# A minibinder for a DUF3168 protein from Xylanimonas

Let's begin with the surface the binder covers. Our target, a DUF3168 domain-containing protein from Xylanimonas, presents a helical stretch with alanine, tryptophan, proline and leucine side chains. Beside it run loops that mix polar groups with a tyrosine and more prolines. Our 89-residue minibinder lays its first and third helices across this patch.

Here is the target: MTAPDVLHTALMTRLRAITSLQVFEFQVPDKPPADGQGRVYPYAVVWPGAGTPGPESTVTGASGDMWAASVNVAAGDPAWVLPAVTLVRQALSLLTLAPGITLTEVPLGGVVTKDPDVAPARWFLPTSWAALTP

And here is the starting binder: HHHSDEEDQAELNQIIQDFFKYMKQATKELEEDKDSKKGKKKIKKLKKKLRKILIEADEFLAENPDSKDELIPSLKHIQEAAKDLIAEN

Structure prediction before any mutation:
């Protein structure tokens, strides 16, 4: 069984290869890089999840662990968020984190939302990712 | 279509990626090193890269005038941000 920290490292390595995207773990610096108008450049914040029971779609009732991570994509301009989400989706869709462990997106149905309490202004879209660990 | 949808999507994604890559680099150099000879040269080179990407973006839009890709409005916003960066510095 592949350890969750190995899966987290593989996810972070893939995201950090996207040179147009800033990638943070757990929290964002108070003043992330921004343009001359104070619009924060696109970034992602990654939150690894603990393992959870797998989806209960099995006929036999067998289960495996589900590794999950949240990738919150944000920027200082709402028009910049979706391009960054596209880059994240392209990088992570069907990514093999380890032998036999493939990442898939868990649809959340959210919309780009303004964070009302942060300056400079941030707009974000959470994305959720999961992999079944044998 | 003269190009496949997959090829057009890949090109659009690459243009957007290049904009953010070089805009972010230029902003960092402007904040850290704009007054040195080395910093000024690097900023000039990054502005030249941004001007080239602006041409590529205009060509993409001209070749795909009917595109319904969700990222087309975002590309136009990013083009304006790049023009502002070049003009202000």

Every structure and binding effect I describe is a model's prediction, not an experimental finding. A script chooses the mutations, and each trial builds on the running best and is compared with it.

## Along the target's Pro83

Trial 1 is N13H+L71Y+I78L. The binder's Asn13, in helix 1, hydrogen-bonds to the target's Gln90. In helix 3, Leu71 rests against the target's Leu82, Pro83 and Thr86, while Ile78 grazes Trp80 and Pro83. The variant's predicted grip on the target loosens. The model cannot place it reliably, so we have no new contacts to read. Tyrosine may be too bulky for the leucine's spot, but any of these mutations could be responsible.

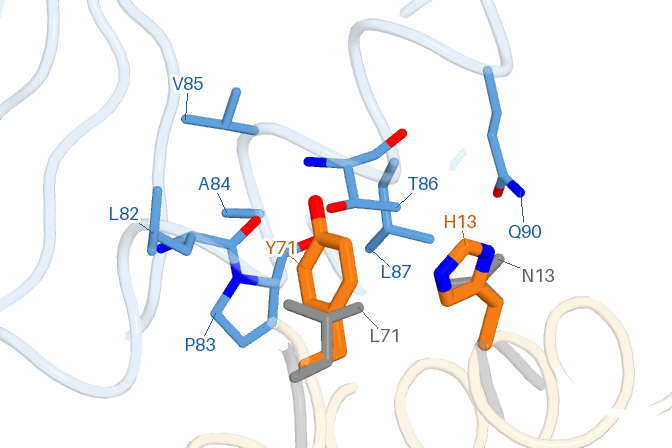
L71Y and N13H overlaid on the earlier pose near the target's Leu82, Pro83, Thr86 and Gln90, with old side chains gray, new ones orange and target residues blue. The close-ups each come from a single predicted structure, whose polar contacts are dashed; a bond that most other predictions lack is treated as absent in the text.

Trial 2 is I16V, in helix 1, where the isoleucine leans on the target's Pro83. Compared with the running best, it produces looser predicted binding, with no dependable pose. Valine is one carbon shorter, so I suspect that this position needs enough nonpolar reach to meet the proline ring.

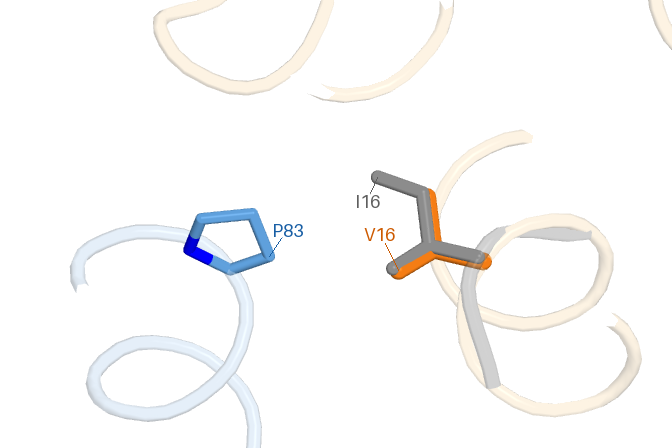
I16V overlaid on the earlier pose beside the target's Pro83.

Trial 3 makes the same substitution in helix 3, I78V, at the residue that brushes the target's Trp80 and Pro83. After this mutation, the binder shows a loss in computed affinity, and its placement is uncertain. So light a contact explains little, though isoleucine's particular shape may help support the helices.

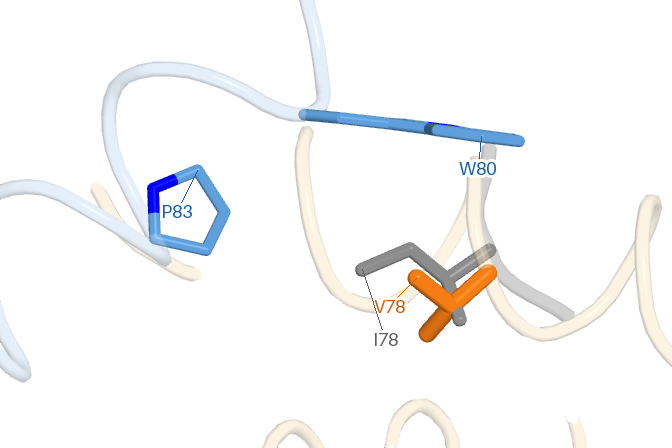
I78V overlaid on the earlier pose near the target's Trp80 and Pro83.

Trial 4 is E70H, at a binder loop residue with no lasting contact to the target. The predicted outcome is a less stable complex, without a trustworthy pose. A negative charge is gone, but the contacts offer no explanation.

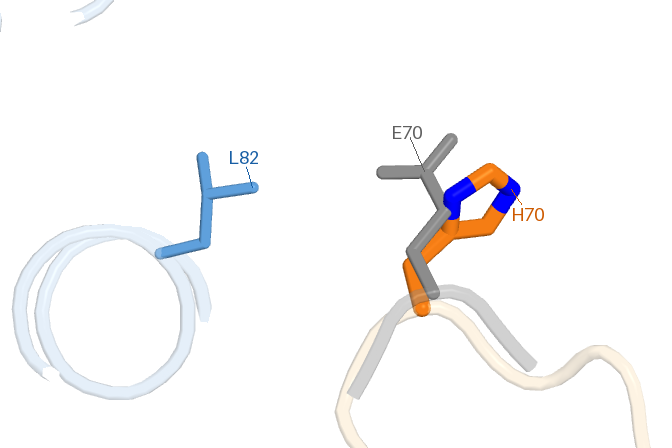
E70H overlaid on the earlier pose near the target's Leu82.

## Around the target's Arg39, Trp80 and Tyr41

Trial 5 is A81R. This helix 3 alanine just reaches the target's Arg39 and Trp80. My guess, from the prediction, is that the mutation weakens binding. No clear binding mode emerges. Arginine may be too long for the space, and it would bring a positive charge close to Arg39.

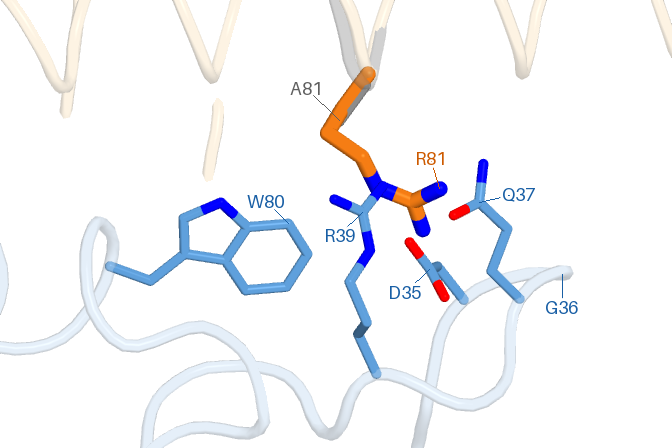
A81R overlaid on the earlier pose near the target's Asp35, Arg39 and Trp80.

Trial 6, A81W, puts a large, uncharged ring in place of that same lightly touching alanine. The modelled grip loosens, and the pose is again unreliable. Since charged and neutral replacements both lose, size is the simpler explanation: there is probably little room here.

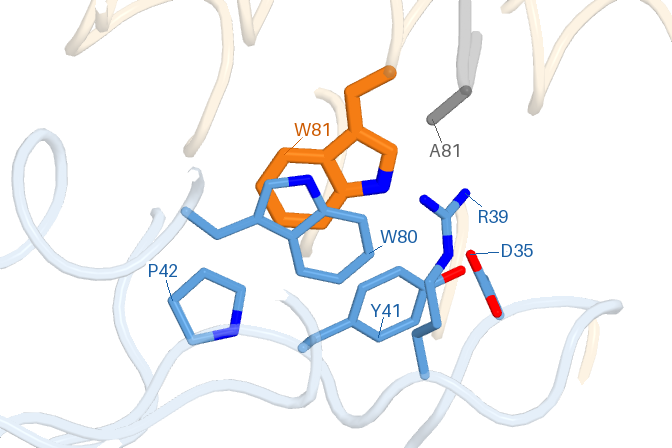
A81W near the target's Arg39, Tyr41, Pro42 and Trp80.

Trial 7 is F20L+K24G+T27I, all in helix 1. The binder's Phe20 sits against the target's Pro42 and Trp80. Lys24 and Thr27 both lie on the target's Tyr41, with the lysine hydrogen-bonding to the Thr19 backbone and the threonine to Tyr41 itself. Against the running best, the combination produces looser predicted binding and no settled pose. It removes an aromatic ring and a hydroxyl, and puts flexible glycine into a helix. Each is a plausible cost, and we cannot separate them.

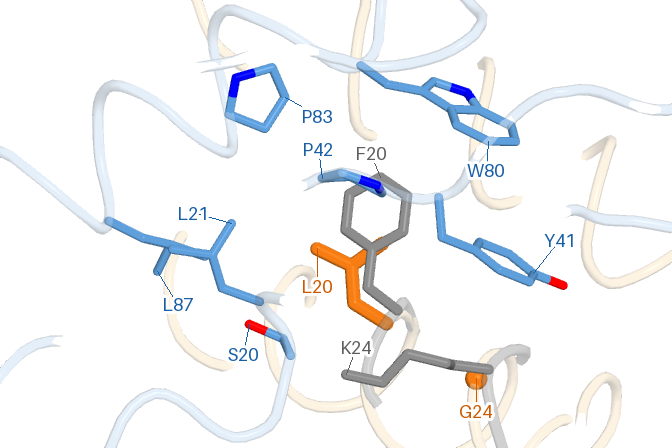
F20L and K24G overlaid on the earlier pose near the target's Tyr41, Pro42 and Trp80.

## Helix 1 and the target's Ser20, Thr86 and Leu87

Trial 8 is Q17D. The binder's glutamine lies against the target's Ser20 and Leu87 without a hydrogen bond. After the mutation, the binder shows a large gain in predicted affinity, and this variant becomes the running best.

Asp17 keeps the Leu87 contact and hydrogen-bonds to the target's Thr19 and Ser20, including the Ser20 backbone. A short carboxylate is a good acceptor for hydroxyls and backbone amides, which likely explains its fit to this loop. Its neighbors adjust too: the binder's Asn13 now touches Leu87, while Lys24 reaches Pro33 and bonds to the Ser20 backbone.

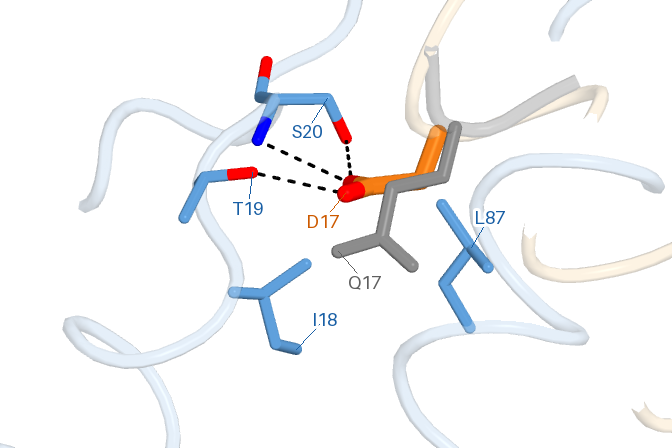
Q17D beside the target's Thr19, Ser20 and Leu87.

Trial 9 is Q9H, earlier in helix 1, where the glutamine only skims the target's Thr86. The computed outcome is a greatly destabilized complex, with no reliable placement. Histidine is stiffer than glutamine and may fit this edge poorly, but the faint original contact doesn't account for so large an effect.

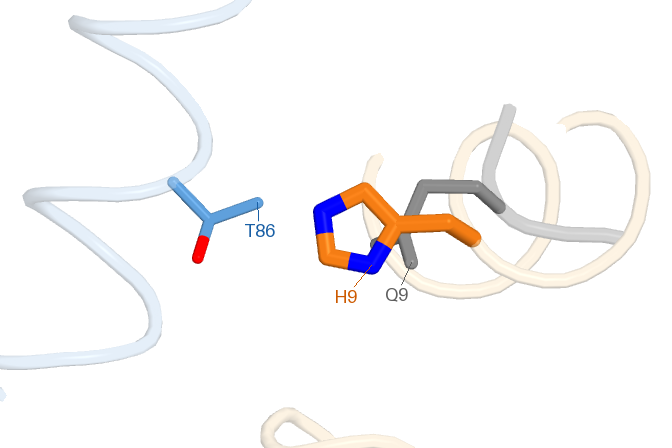
Q9H overlaid on the earlier pose near the target's Thr86.

## Across both contact helices

Trial 10 is K24L+I53T+H77N. The binder's Lys24 now bonds to the target's Ser20 backbone and lies over Pro33 and Tyr41. Ile53, in helix 2, makes no regular contact, and His77, in helix 3, rests on the target's Ala79. Going by the prediction, this set strengthens binding, and we carry all three mutations forward.

Leu24 gives up the hydrogen bond but keeps Pro33 and Tyr41 and adds Gln22. Those rings are natural partners for a nonpolar side chain. Asn77 stays on Ala79 and gains a hydrogen bond to the target's Trp80, while Thr53 remains off the interface. Meanwhile the binder's Asn13 loses Leu87 and Gln90, and Asp17 loses its bond to Thr19. The gains at 24 and 77 plausibly outweigh those losses, but no mutation can take the credit alone.

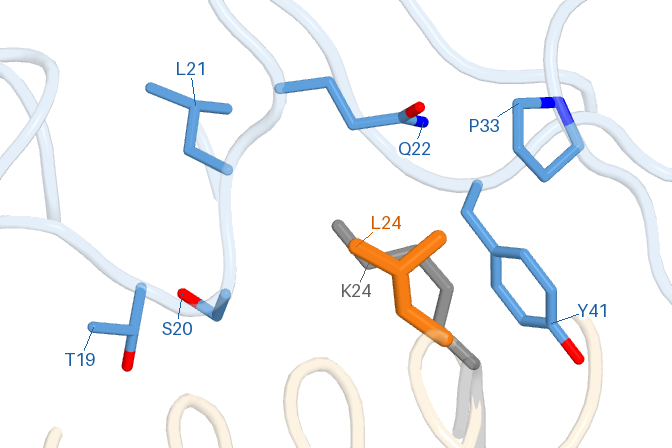
K24L near the target's Gln22, Pro33 and Tyr41.

Trial 11 is A10Q, at a helix 1 position with no persistent target contact. The predicted grip neither tightens nor loosens appreciably, so we keep the alanine. The glutamine finds no partner either, presumably because it faces solvent.

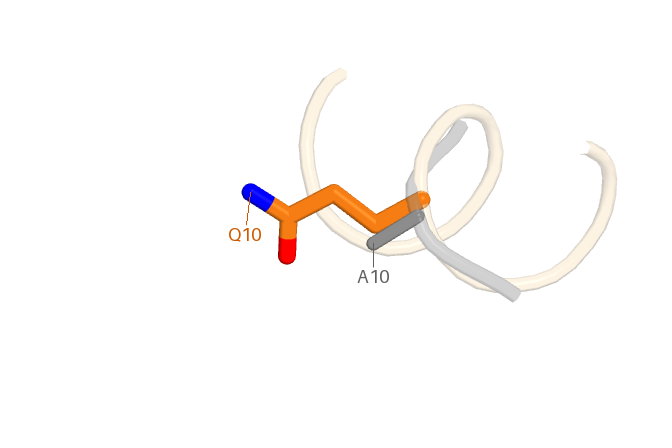
A10Q, with no target residue close enough to draw.

Trial 12 is D17N+M23I+A81Y. The binder's Asp17 bonds to the target's Ser20 and touches Leu87, Met23 lies on Tyr41, and Ala81 sits at the fringe of Asp35, Arg39 and Trp80. Relative to the running best, these mutations produce far looser predicted binding, and the model cannot settle on a pose. Tyrosine at 81 fits our crowding explanation, but losing the charge at 17 or the flexible chain at 23 could also contribute.

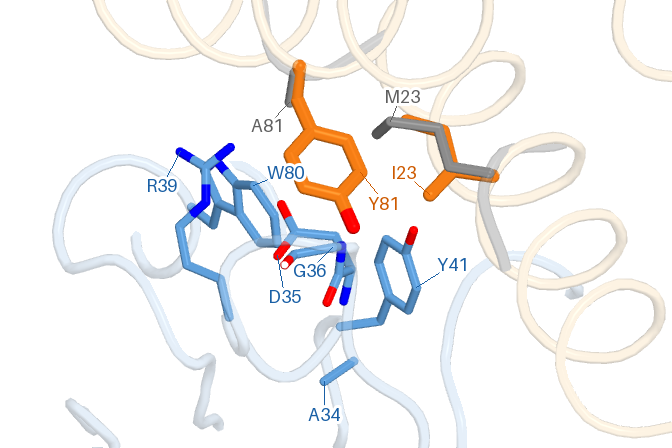
A81Y and M23I overlaid on the earlier pose near the target's Asp35, Arg39, Tyr41 and Trp80.

## The target's Pro42 and Trp80

Trial 13 is F20L+N77S+Q79M. The binder's Phe20 spans the target's Pro42 and Trp80, Asn77 touches Ala79 and bonds to Trp80, and Gln79 in helix 3 has no stable contact. After these mutations, the binder shows a loss in predicted affinity.

Leu20 holds Pro42 but loses Trp80. Ser77 hydrogen-bonds to the target's Asp77 and Trp80 but leaves Ala79. The binder's Met79 stays off the target, and its Ile78 settles against Trp80. My inference is that these new contacts do not repay the lost packing, though no single cause is isolated.

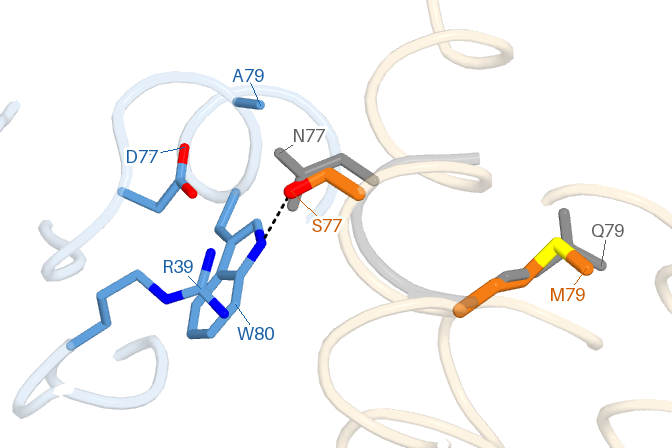
N77S and Q79M near the target's Asp77, Ala79 and Trp80.

Trial 14 is F20M+K28R+I78L. Alongside Phe20 on the target's Pro42 and Trp80, it changes the binder's Lys28, which lies on Pro33, and Ile78, which grazes Trp80 and Pro83. The modelled outcome is a much less stable complex. Met20 meets the target's Ser20 in place of its former partners, and neither Arg28 nor Leu78 holds a contact. Like leucine, methionine lacks a flat ring to lay against proline and tryptophan. That may matter, but all three positions lose their original contacts together.

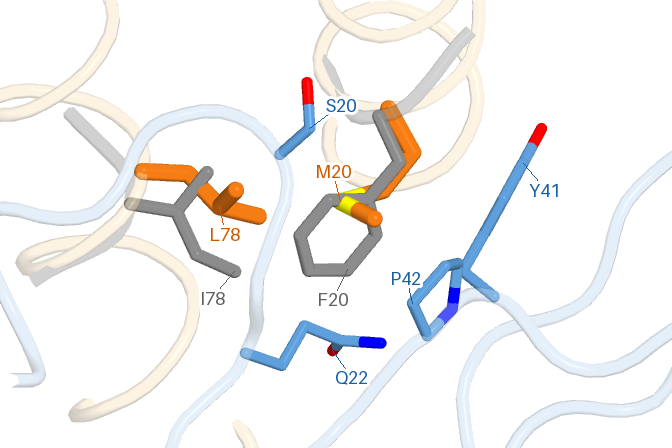
F20M and I78L near the target's Ser20, Tyr41 and Pro42, with the old binder overlaid on the new pose.

## The target's Pro83 and the margins of the site

Trial 15 is I16S+E31D+L85I. The binder's Ile16 rests on the target's Pro83. Glu31, in helix 1, brushes Pro33 and Ala34, and Leu85, in helix 3, brushes Tyr41. My reading of the prediction is that binding weakens sharply, with no credible pose left. Serine removes even more nonpolar surface from position 16 than valine does, which makes it a suspect, although the accompanying mutations may share the blame.

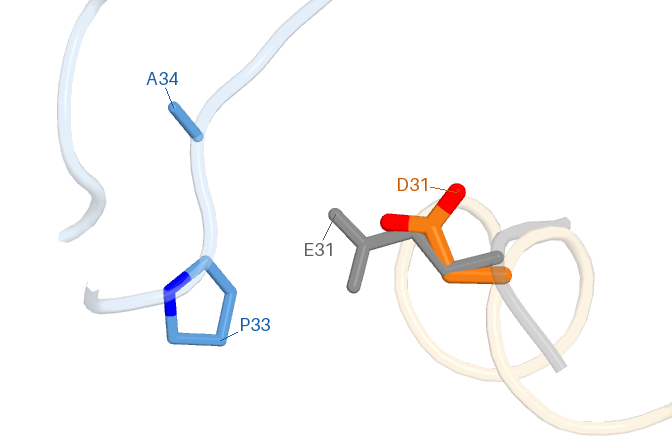
E31D overlaid on the earlier pose near the target's Pro33 and Ala34.

Trial 16 is D18N, at a helix 1 aspartate that has no steady partner on the target. The computed grip stays about the same, and the mutation is not kept. Asn18 makes no lasting contact either, so this charge probably matters little to the interface.

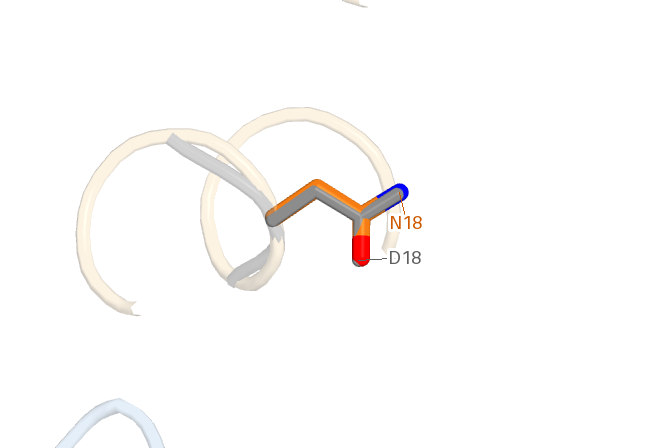
D18N, with no target residue near enough to show.

## The whole interface

The best design overall comes from trial 10 and carries Q17D+K24L+I53T+H77N. It is predicted to bind far better than the starting design, and its interface is modelled with confidence.

Here is its sequence: HHHSDEEDQAELNQIIDDFFKYMLQATKELEEDKDSKKGKKKIKKLKKKLRKTLIEADEFLAENPDSKDELIPSLKNIQEAAKDLIAEN

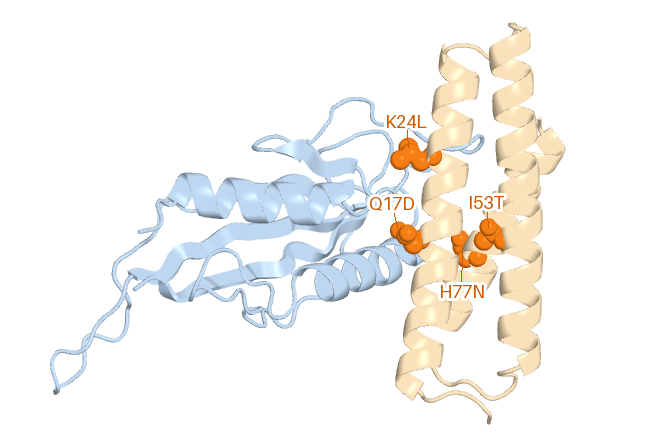
The final complex, with the target pale blue, the binder pale orange and side chains that differ from the start shown as orange spheres.

So what does this target want? The predictions favor a short, negatively charged acceptor at binder position 17, facing the target's Ser20. That is the clearest gain from a single mutation. Around it they favor nonpolar packing: Ile16 and Leu71 on the target's Pro83, aromatic Phe20 on Pro42 and Trp80, and Met23 and Leu24 on Tyr41. The binder's Lys21 and Lys28 add contacts with Ser20 and Pro33.

Compact polar side chains complete the modelled interface. The binder's Thr27 bonds to Tyr41, Ser74 to the Ala79 backbone, Asn77 to Trp80, and Asp84 to Gln37. Among all these positions, only 16 and 17 are tested alone, so the others are less certain.

The predictions argue against bulk at binder position 81, against shortening Ile16 or Ile78, and against histidine at 9 or 70. With less certainty, they also discourage giving up the ring at 20. Positions 10 and 18 tolerate the changes tried, but elsewhere even a residue that scarcely meets the target can matter to predicted binding.